# Mutating an antibody Fv against a STAS/SEC14 domain protein

The target is a STAS/SEC14 domain-containing protein from Alphaproteobacteria, possibly a single domain of it.

Target sequence: MPLSCSTFPASRLCIVSGENTVTRSDIDAYLTGTIASGAKGYAKLVDITGCTLALDADDLEAVADRLMQYGRGERAGPVAMVVGSALNLDRAVLLKQRSGDRPFRIFTSVGAARSWLASYQESYNPAAFATGLSTRWRSLRTG

Starting Fv: VH: EVQLQQSGPELVKPGASVKVSCKASGYTFTNYLMYWVKQNHGESLEWIAYIHPYLDLTFYNQKFQGKATVTLDKSSSTAFMHLNSLTSEDSAVYYCARVSVFDFFWGQGTLVTVSA VL: QAVVTQESALTTSPGETVTLTCRSSTGAITKYTELNWVQEKPDHLFSGLIGVFFNRLPGVPARFSGSLTGDKAVLTITGAQTEDEAIYFCALYLGRDAVFGGGTKLTVL

A model of the two together, with the target as the first chain:
Amino acid sequence: MPLSCSTFPASRLCIVSGENTVTRSDIDAYLTGTIASGAKGYAKLVDITGCTLALDADDLEAVADRLMQYGRGERAGPVAMVVGSALNLDRAVLLKQRSGDRPFRIFTSVGAARSWLASYQESYNPAAFATGLSTRWRSLRTG
Amino acid sequence: EVQLQQSGPELVKPGASVKVSCKASGYTFTNYLMYWVKQNHGESLEWIAYIHPYLDLTFYNQKFQGKATVTLDKSSSTAFMHLNSLTSEDSAVYYCARVSVFDFFWGQGTLVTVSA
Amino acid sequence: QAVVTQESALTTSPGETVTLTCRSSTGAITKYTELNWVQEKPDHLFSGLIGVFFNRLPGVPARFSGSLTGDKAVLTITGAQTEDEAIYFCALYLGRDAVFGGGTKLTVL
Repeated sequence: MPLSCSTFPASRLCIVSGENTVTRSDIDAYLTGTIASGAKGYAKLVDITGCTLALDADDLEAVADRLMQYGRGERAGPVAMVVGSALNLDRAVLLKQRSGDRPFRIFTSVGAARSWLASYQESYNPAAFATGLSTRWRSLRTG
Repeated sequence: EVQLQQSGPELVKPGASVKVSCKASGYTFTNYLMYWVKQNHGESLEWIAYIHPYLDLTFYNQKFQGKATVTLDKSSSTAFMHLNSLTSEDSAVYYCARVSVFDFFWGQGTLVTVSA
Repeated sequence: QAVVTQESALTTSPGETVTLTCRSSTGAITKYTELNWVQEKPDHLFSGLIGVFFNRLPGVPARFSGSLTGDKAVLTITGAQTEDEAIYFCALYLGRDAVFGGGTKLTVL
């Protein structure tokens, strides 16, 4: 089960977890899936502390190009990526530098990543996220 | 061309501190990991810490927690390692190394000698 | 605590093929294990040889190659030369740790 995605429409959040080995095709399938489910604009908490990104030089280039393409058209949501290894940190920074304009930050703890996403979403959509994560917030905004 | 230029050798007394510098050139400093490595008398190698300048956070080998402090100056593309409370067991050659999934470059080493 | 094991010393002659091995206490080394090989020549001169994709790094002579045999990583020098006399380390990248082998001192006589 290399790369799993749990979608939370009320919070406009995807929680993405990597296990064992994550390949280029796993990443492509994940990105395609967020488009198909209407979650492209959701915030992404991507936890890769439990996996190795099995990406060689060609794979890194292809994934970077795919991320750039994903960022075009409909606005993609912010990414908070949590890394647990030195070489996944190296990969994550290489991908970020080549993946376009979407808000993308790299963290070493889930707590910091979650706090940044909540703060970013509040700043970007303050009425929607006054308490962080709430469909109640959406139903209360003057409708 | 990638180069890592370290500061010169240090001869110090027990209880003193030293600061080793590592000046990087030939690449974008903020894009790559920097490791610090100790080479012991028996030629064995141990990692001390690593930092990615993008995050400006250092990750330490537990063995060197409290002994070493790693910092950066991004404007000069320079990494620093401070060793405190030196003992004879800290006598070693210390390296900075740029580590990536693509390639590896090492500094020339800095000899630290702790002698009464 | 992970331990990386290498031969302590090997002797070869010019023109011979020599193999150096690297084993991990944490399990078999596979194509997904993040490992590199570095060479130390006299006066603490370190150079990367084989990267984490088991690839020869730029500028490294073609006689050096990295591979897997069974559960070990292997560095092969095909047609050793006198300038290959050096210490060879493998390093594993395990989560937040980097673990070095003890190094193999290669003598070329």

The site centres on a helix spanning A86 to Q97, where hydrophobic L87, L89, V93 and L94 surround charged D90 and R91. Flanking it are an acidic stretch around D56 and a patch comprising V83, G84, S85 and T108.

Antibody residues carry H: or L: for the heavy or light chain, target residues have no prefix, and numbering is sequential along each chain. All structures and outcomes here are computed rather than measured, so real binding may differ.

## Candidate 1

The mutations are H:H52L + H:V101Y + L:E34I + L:V52W. In the starting baseline, H:H52 rests on L89 and V93, while H:V101 touches L87 and R91 and makes a backbone hydrogen bond to D90. L:E34 contacts T52 and L87 and pairs with R91, and L:V52 grazes L87.

The set is predicted to be very harmful. No reliable pose emerges, so crowding and the removal of R91's acidic partner are only possible causes.

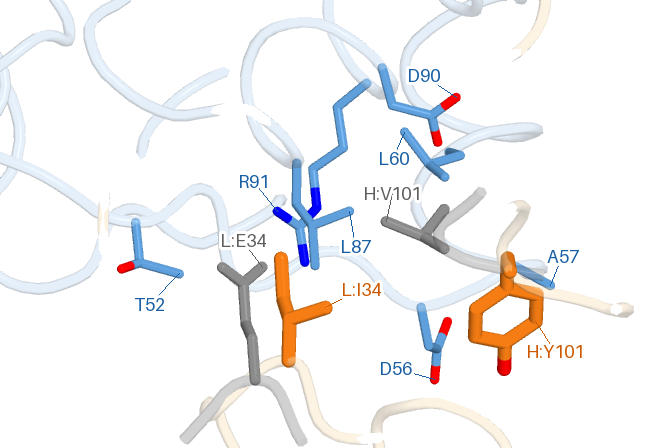
H:V101Y + L:E34I overlaid on the baseline pose near L87, D90 and R91, with old side chains gray, new ones orange and target residues blue. Only one of the repeated predictions is pictured each time, with dashes for its possible hydrogen bonds; the description keeps to bonds found in a majority of the models.

## Candidate 2

L:Y32R + L:V52D replaces a CDR-L1 tyrosine lying against T21 and A54 and the CDR-L2 valine beside L87.

The prediction is that this is harmful. Salt bridges form from L:R32 to D59 and from L:D52 to R91, but the hydrogen bonds from H:S100 to D90 and H:Y54 to K96 disappear. The new pairs may come at the expense of the heavy chain's fit.

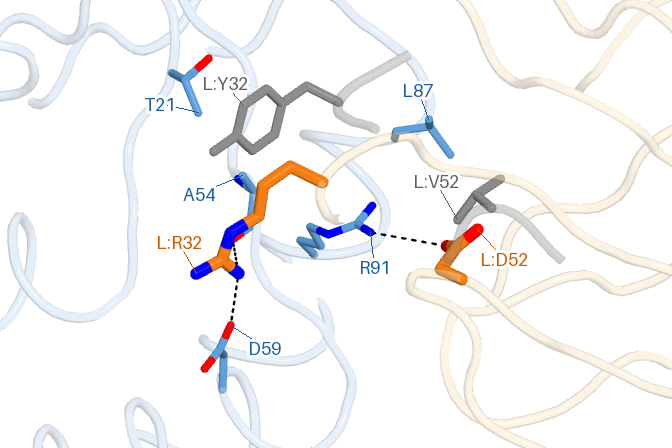
L:Y32R + L:V52D with T21, A54, D59, L87 and R91.

## Candidate 3

In H:Y54L + L:N55K, the outgoing CDR-H2 tyrosine touches V93 and hydrogen-bonds to K96. The CDR-L2 asparagine has no steady partner.

This pair is predicted to be helpful and joins the baseline. H:L54 settles against Q97, and L:K55 forms a salt bridge with D56. A positive charge facing the acidic stretch plausibly contributes, though the two effects cannot be separated.

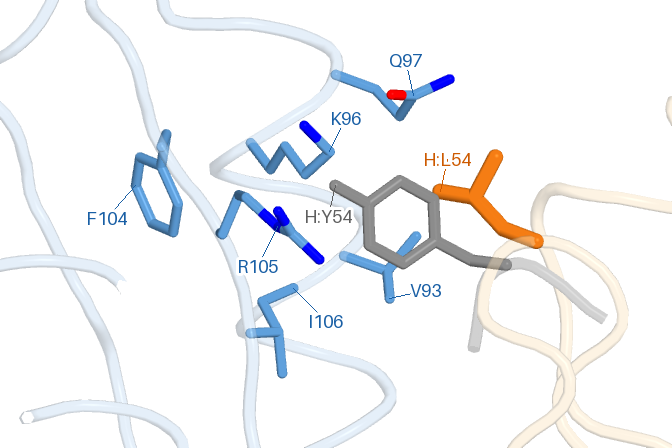
H:Y54L beside V93, K96 and Q97.

## Candidate 4

Next is H:H52F + H:L54Q + H:V99K + L:F53L. H:H52 contacts L89 and V93, H:L54 meets Q97, H:V99 brushes L87 and D90, and L:F53 covers A54, L55, D56 and R91.

Together they are predicted to be strongly harmful. H:F52 keeps its partners, but H:Q54 hardly reaches the target, L:L53 loses L55 and R91, and H:K99 forms no salt bridge. Thinner packing and loss of the H:S100 bond to D90 are likely costs.

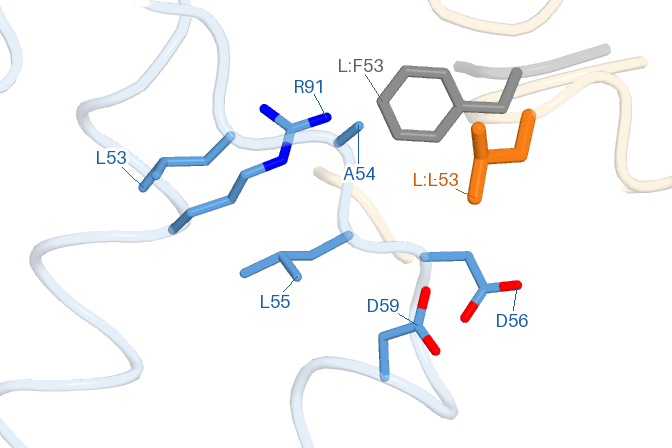
L:F53L against A54, L55, D56 and R91.

## Candidate 5

H:L33Y + H:F59S + H:V101I + L:Y32H alters four loops. H:L33 sits on A86 and L89, H:F59 on T108, H:V101 at D90 and R91, and L:Y32 on T21 and A54.

The predicted effect is very harmful. The complex cannot be placed with confidence, leaving no contacts to explain why.

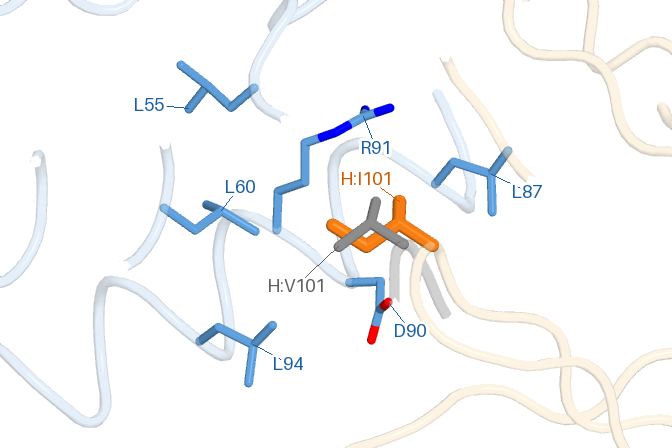
H:V101I among L60, L87, D90 and R91.

## Candidate 6

H:F102K + L:R96F changes both CDR3 loops. H:F102 lies against A57, L60 and L94, whereas L:R96 only skims V83, G84, S85 and T108.

The exchange is predicted to be helpful, and both mutations carry forward. H:K102 keeps L94 and pairs with E61, while L:F96 packs across V83 through A86 and T108. Lysine seems to suit the acidic rim, and a flat ring the exposed backbone around G84.

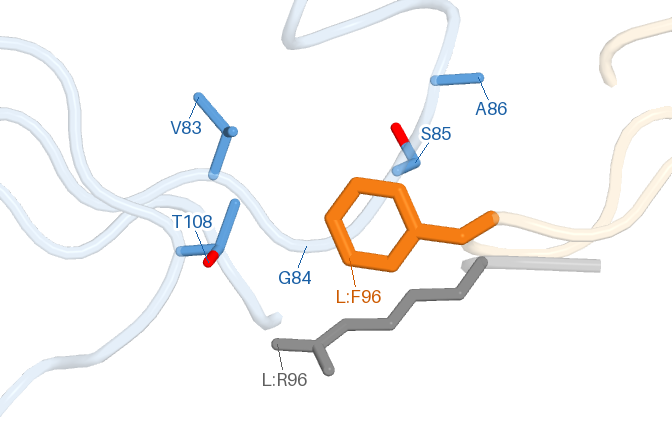
L:R96F with V83, G84, S85, A86 and T108.

## Candidate 7

This candidate carries H:Y50R + H:L55V + H:S100M + L:Y32F. Beforehand, H:Y50 touches A86, H:L55 touches I106, H:S100 hydrogen-bonds to D90, and L:Y32 meets T21 and A54.

The combination is predicted to be harmful. H:R50 and L:F32 retain their contacts, and H:V55 shifts to V93. D90 loses its hydrogen bonds with both H:100 and H:101, which probably leaves its carboxylate poorly satisfied against methionine.

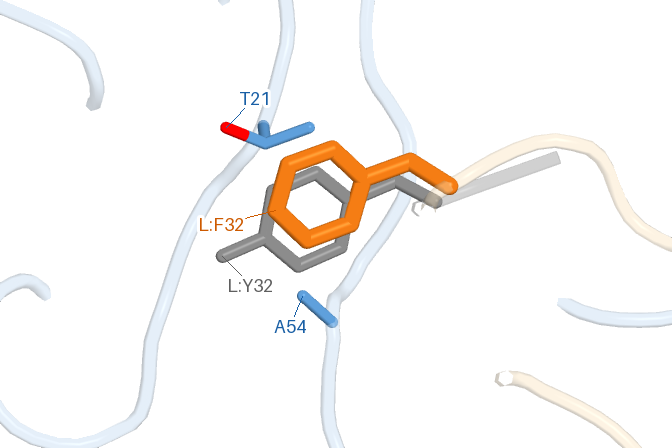
L:Y32F next to T21 and A54.

## Candidate 8

H:L54I + H:S100T introduces two beta-branched side chains. The leucine contacts V93, K96 and Q97, and the serine bonds to D90.

These conservative swaps are predicted to be harmful. H:I54 has no steady contact, and H:T100 touches D90 without a hydrogen bond. Branching near the backbone may spoil the reach of one and the hydroxyl's orientation in the other.

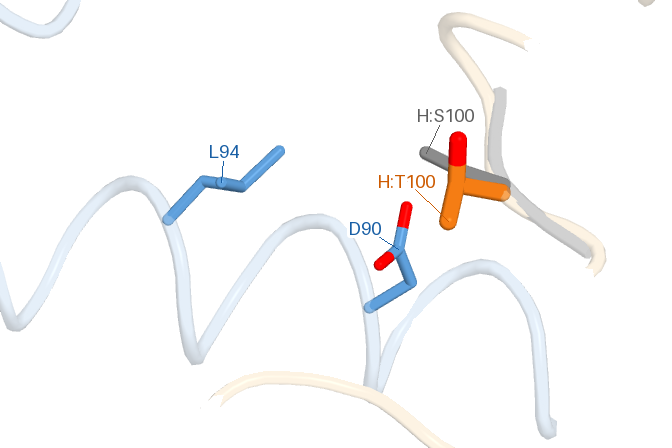
H:S100T near D90 and L94.

## Candidate 9

H:L33R + L:L57F replaces a CDR-H1 leucine resting on A86 and a CDR-L2 leucine with no lasting target contact.

The result is predicted to be severely harmful. H:R33 bonds to the A86 backbone and pairs with D90, while L:F57 stays off the target. H:S100 loses its D90 bond and H:V101 loses L87, suggesting that the bulky arginine disturbs CDR-H3.

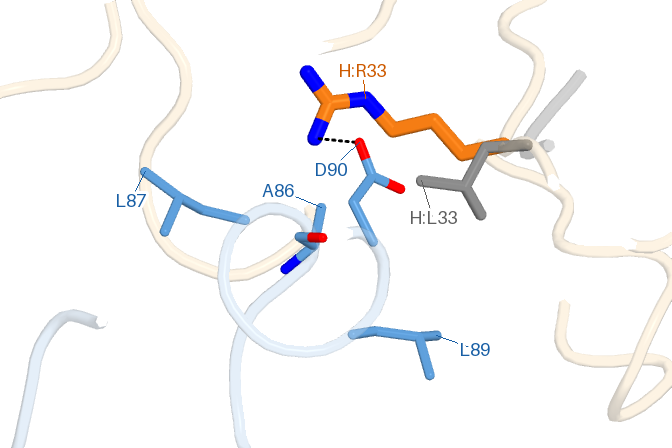
H:L33R with A86, L87, L89 and D90.

## Candidate 10

The set is H:F104L + L:E34D + L:L57F + L:F96Y. H:F104 and L:L57 lack steady target contacts. L:E34 touches L87 and pairs with R91, and L:F96 covers V83 through A86 and T108.

Predicted to be helpful, this becomes the baseline with all four mutations. L:D34 preserves the salt bridge, L:Y96 adds a hydrogen bond to the V83 backbone, and the other two remain out of contact. H:L55 also gains L89 and V93, so a subtle change in overall fit may contribute.

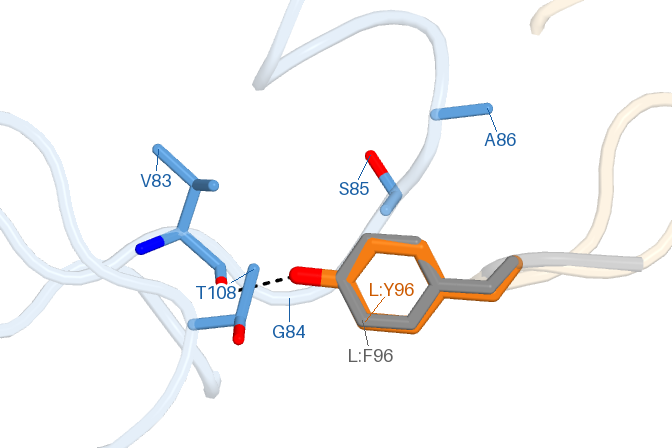
L:F96Y beside V83, G84, S85 and T108.

## Candidate 11

H:V101L + L:G95K enlarges two CDR3 residues. The valine contacts D56, L60, L87 and R91 and has a backbone bond to D90. The glycine makes a backbone-to-backbone hydrogen bond with A86.

This is predicted to be very harmful. H:L101 keeps the D90 bond but loses D56 and L60, and L:K95 gives up the A86 bond. Either position may have little room for a larger residue.

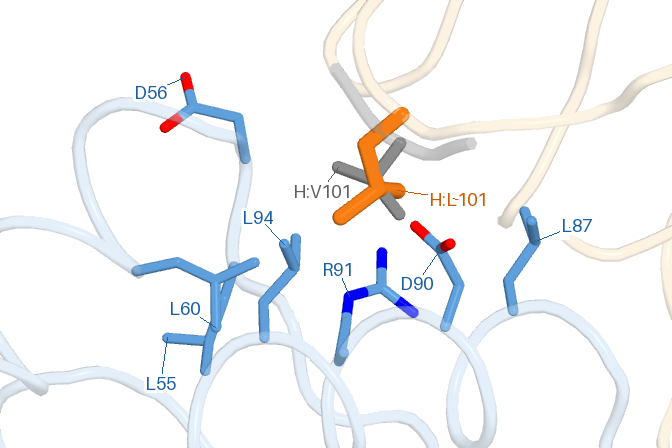
H:V101L among D56, L60, L87, D90 and R91.

## Candidate 12

H:S100T + L:Y96W replaces two hydrogen-bonding residues, whose respective partners are D90 and the V83 backbone.

The pair is predicted to be harmful. L:W96 packs broadly and bonds to the G84 backbone, but H:T100 again makes no hydrogen bond to D90. The larger ring apparently does not compensate, and may have its own cost.

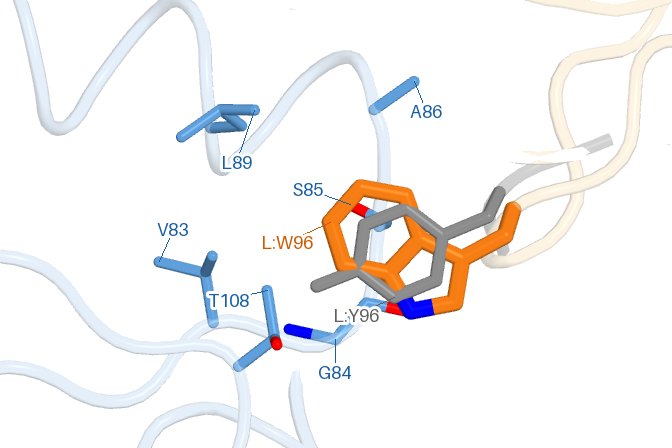
L:Y96W with V83, G84, A86, L89 and T108.

## Candidate 13

Here the mutations are H:Y50W + H:V99A + L:Y32M + L:V52F. H:Y50 touches A86, H:V99 grazes L87 and D90, L:Y32 spans T21 and A54, and L:V52 meets D56.

Their net effect is predicted to be harmful. H:W50 gains L89, but H:A99 brushes only D90, L:M32 loses A54, and L:F52 trades D56 for L87. H:L55 and H:F59 also shed contacts, perhaps because the larger rings displace existing packing.

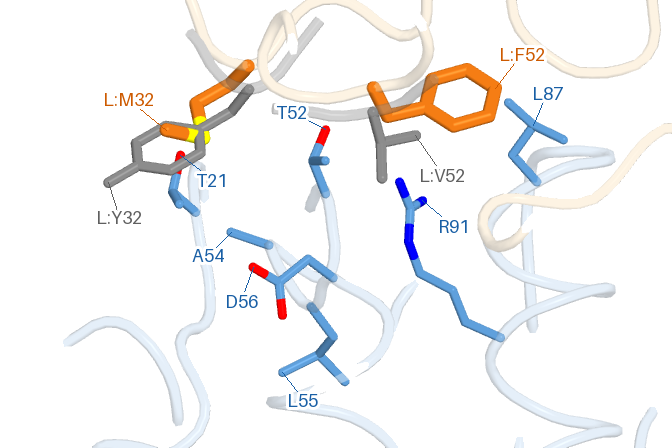
L:Y32M + L:V52F near T21, A54, D56 and L87.

## Candidate 14

H:V101D + L:Y32S puts polar residues in place of the valine among D56, L60, L87 and R91 and the tyrosine on T21 and A54.

A strongly harmful effect is predicted. H:D101 pairs with R91 but leaves L60 and L87, L:S32 scarcely reaches the target, and the H:S100 bond to D90 breaks. The salt bridge seems a poor exchange for hydrophobic packing.

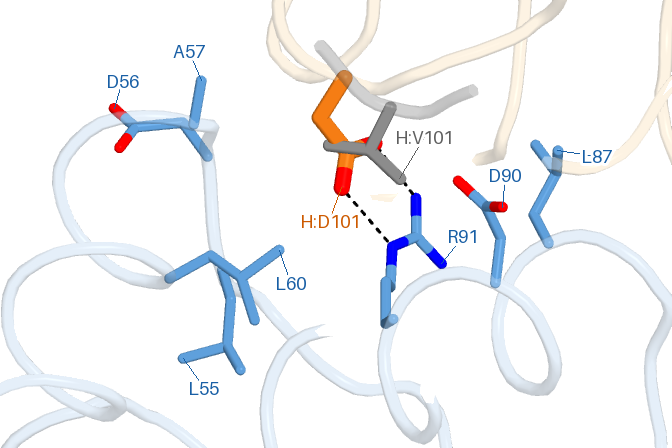
H:V101D with A57, L60, L87, D90 and R91.

## Candidate 15

The candidate is H:N31Y + L:K55I + L:G95Q + L:Y96Q. In that order, the old residues make polar links to Q97, D56, the A86 backbone and the V83 backbone.

It is predicted to be harmful. H:Y31 and L:I55 merely touch their partners, while L:Q95 and L:Q96 bond to the backbones of C51 and G84. These bonds probably fail to make up for the original links and the aromatic packing.

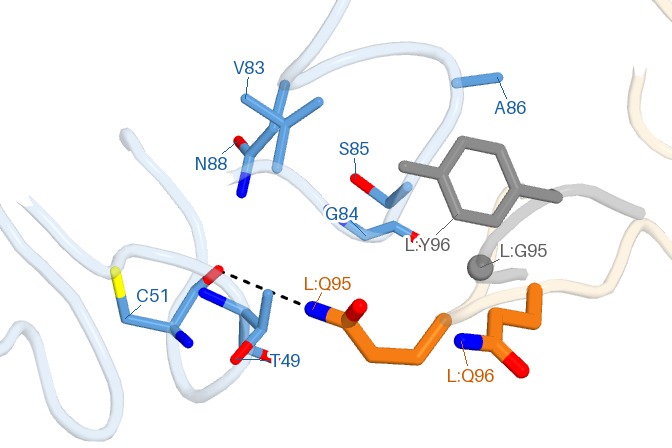
L:G95Q + L:Y96Q near C51, V83, G84 and A86.

## Candidate 16

L:D34E + L:Y96F restores two earlier residues. The aspartate touches L87 and pairs with R91, and the tyrosine bonds to V83 while covering G84, S85 and T108.

The reversal is predicted to be harmless, leaving the outcome about unchanged, and the baseline stays. The salt bridge and ring packing persist without the V83 bond, which therefore looks dispensable. Candidate 10's gain may owe something to H:F104L or L:L57F, though direct contacts cannot explain how.

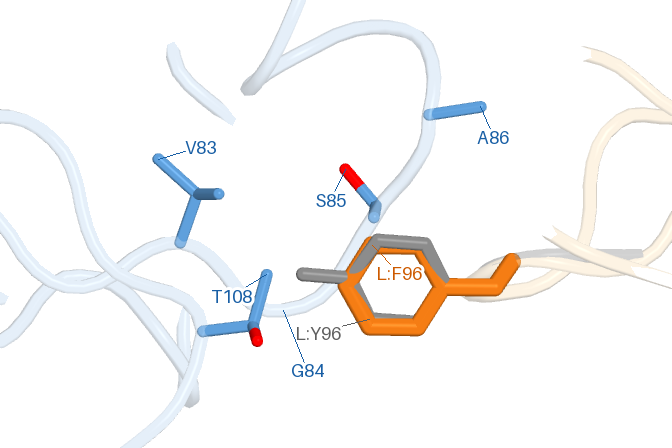
L:Y96F beside V83, G84, S85 and T108.

## Candidate 17

L:D34W + L:G95Y substitutes aromatic residues for the acid paired with R91 and the glycine bonded to A86.

The change is predicted to be very harmful. L:W34 contacts A86, L87 and D90, while L:Y95 only skims G84 through A86. Losing both the salt bridge and the backbone bond is the likely reason.

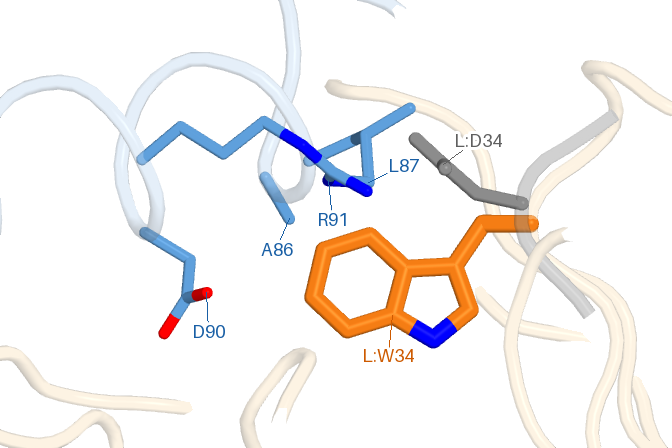
L:D34W among A86, L87, D90 and R91.

## The final design

Candidate 10 is the best overall, with a confidently modelled interface and a large predicted improvement over the start. It carries H:Y54L + H:F102K + H:F104L + L:E34D + L:N55K + L:L57F + L:R96Y.

Final Fv: VH: EVQLQQSGPELVKPGASVKVSCKASGYTFTNYLMYWVKQNHGESLEWIAYIHPLLDLTFYNQKFQGKATVTLDKSSSTAFMHLNSLTSEDSAVYYCARVSVKDLFWGQGTLVTVSA VL: QAVVTQESALTTSPGETVTLTCRSSTGAITKYTDLNWVQEKPDHLFSGLIGVFFKRFPGVPARFSGSLTGDKAVLTITGAQTEDEAIYFCALYLGYDAVFGGGTKLTVL

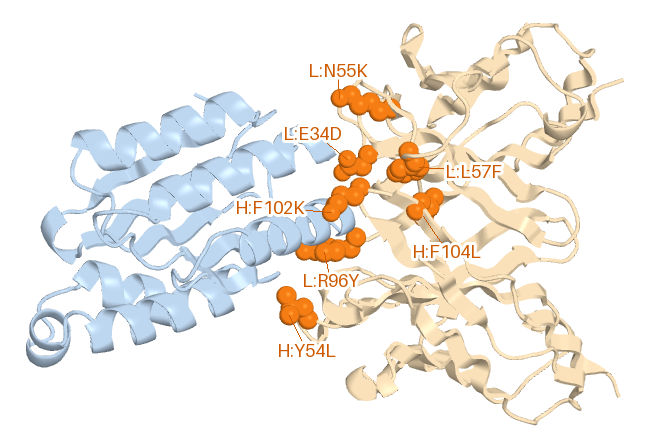
The final complex, with the target pale blue, the Fv pale orange and side chains that differ from the start as orange spheres.

## What the predictions favor

Every candidate combines mutations, so preferences at single positions are inferences. At the core, the predictions favor small, closely fitted residues: serine at H:100 to hydrogen-bond with D90, valine at H:101 against L60, L87 and R91, and glycine at L:95 for the backbone bond to A86. R91 is best met by an acid at L:34, either aspartate or glutamate.

Around that core, they favor phenylalanine or tyrosine at L:96 over G84 and S85, the rings of L:Y32 and L:F53 near A54, and leucines at H:33, H:54 and H:55 along the helix. Lysines at L:55 and H:102 suit the acidic edge, although only L:K55 keeps a salt bridge in the final model.

They disfavor extra bulk in the core, smaller replacements for the light-chain rings, and new salt bridges that displace existing contacts. Every candidate modelled as losing the hydrogen bond between H:100 and D90 fares worse than its baseline.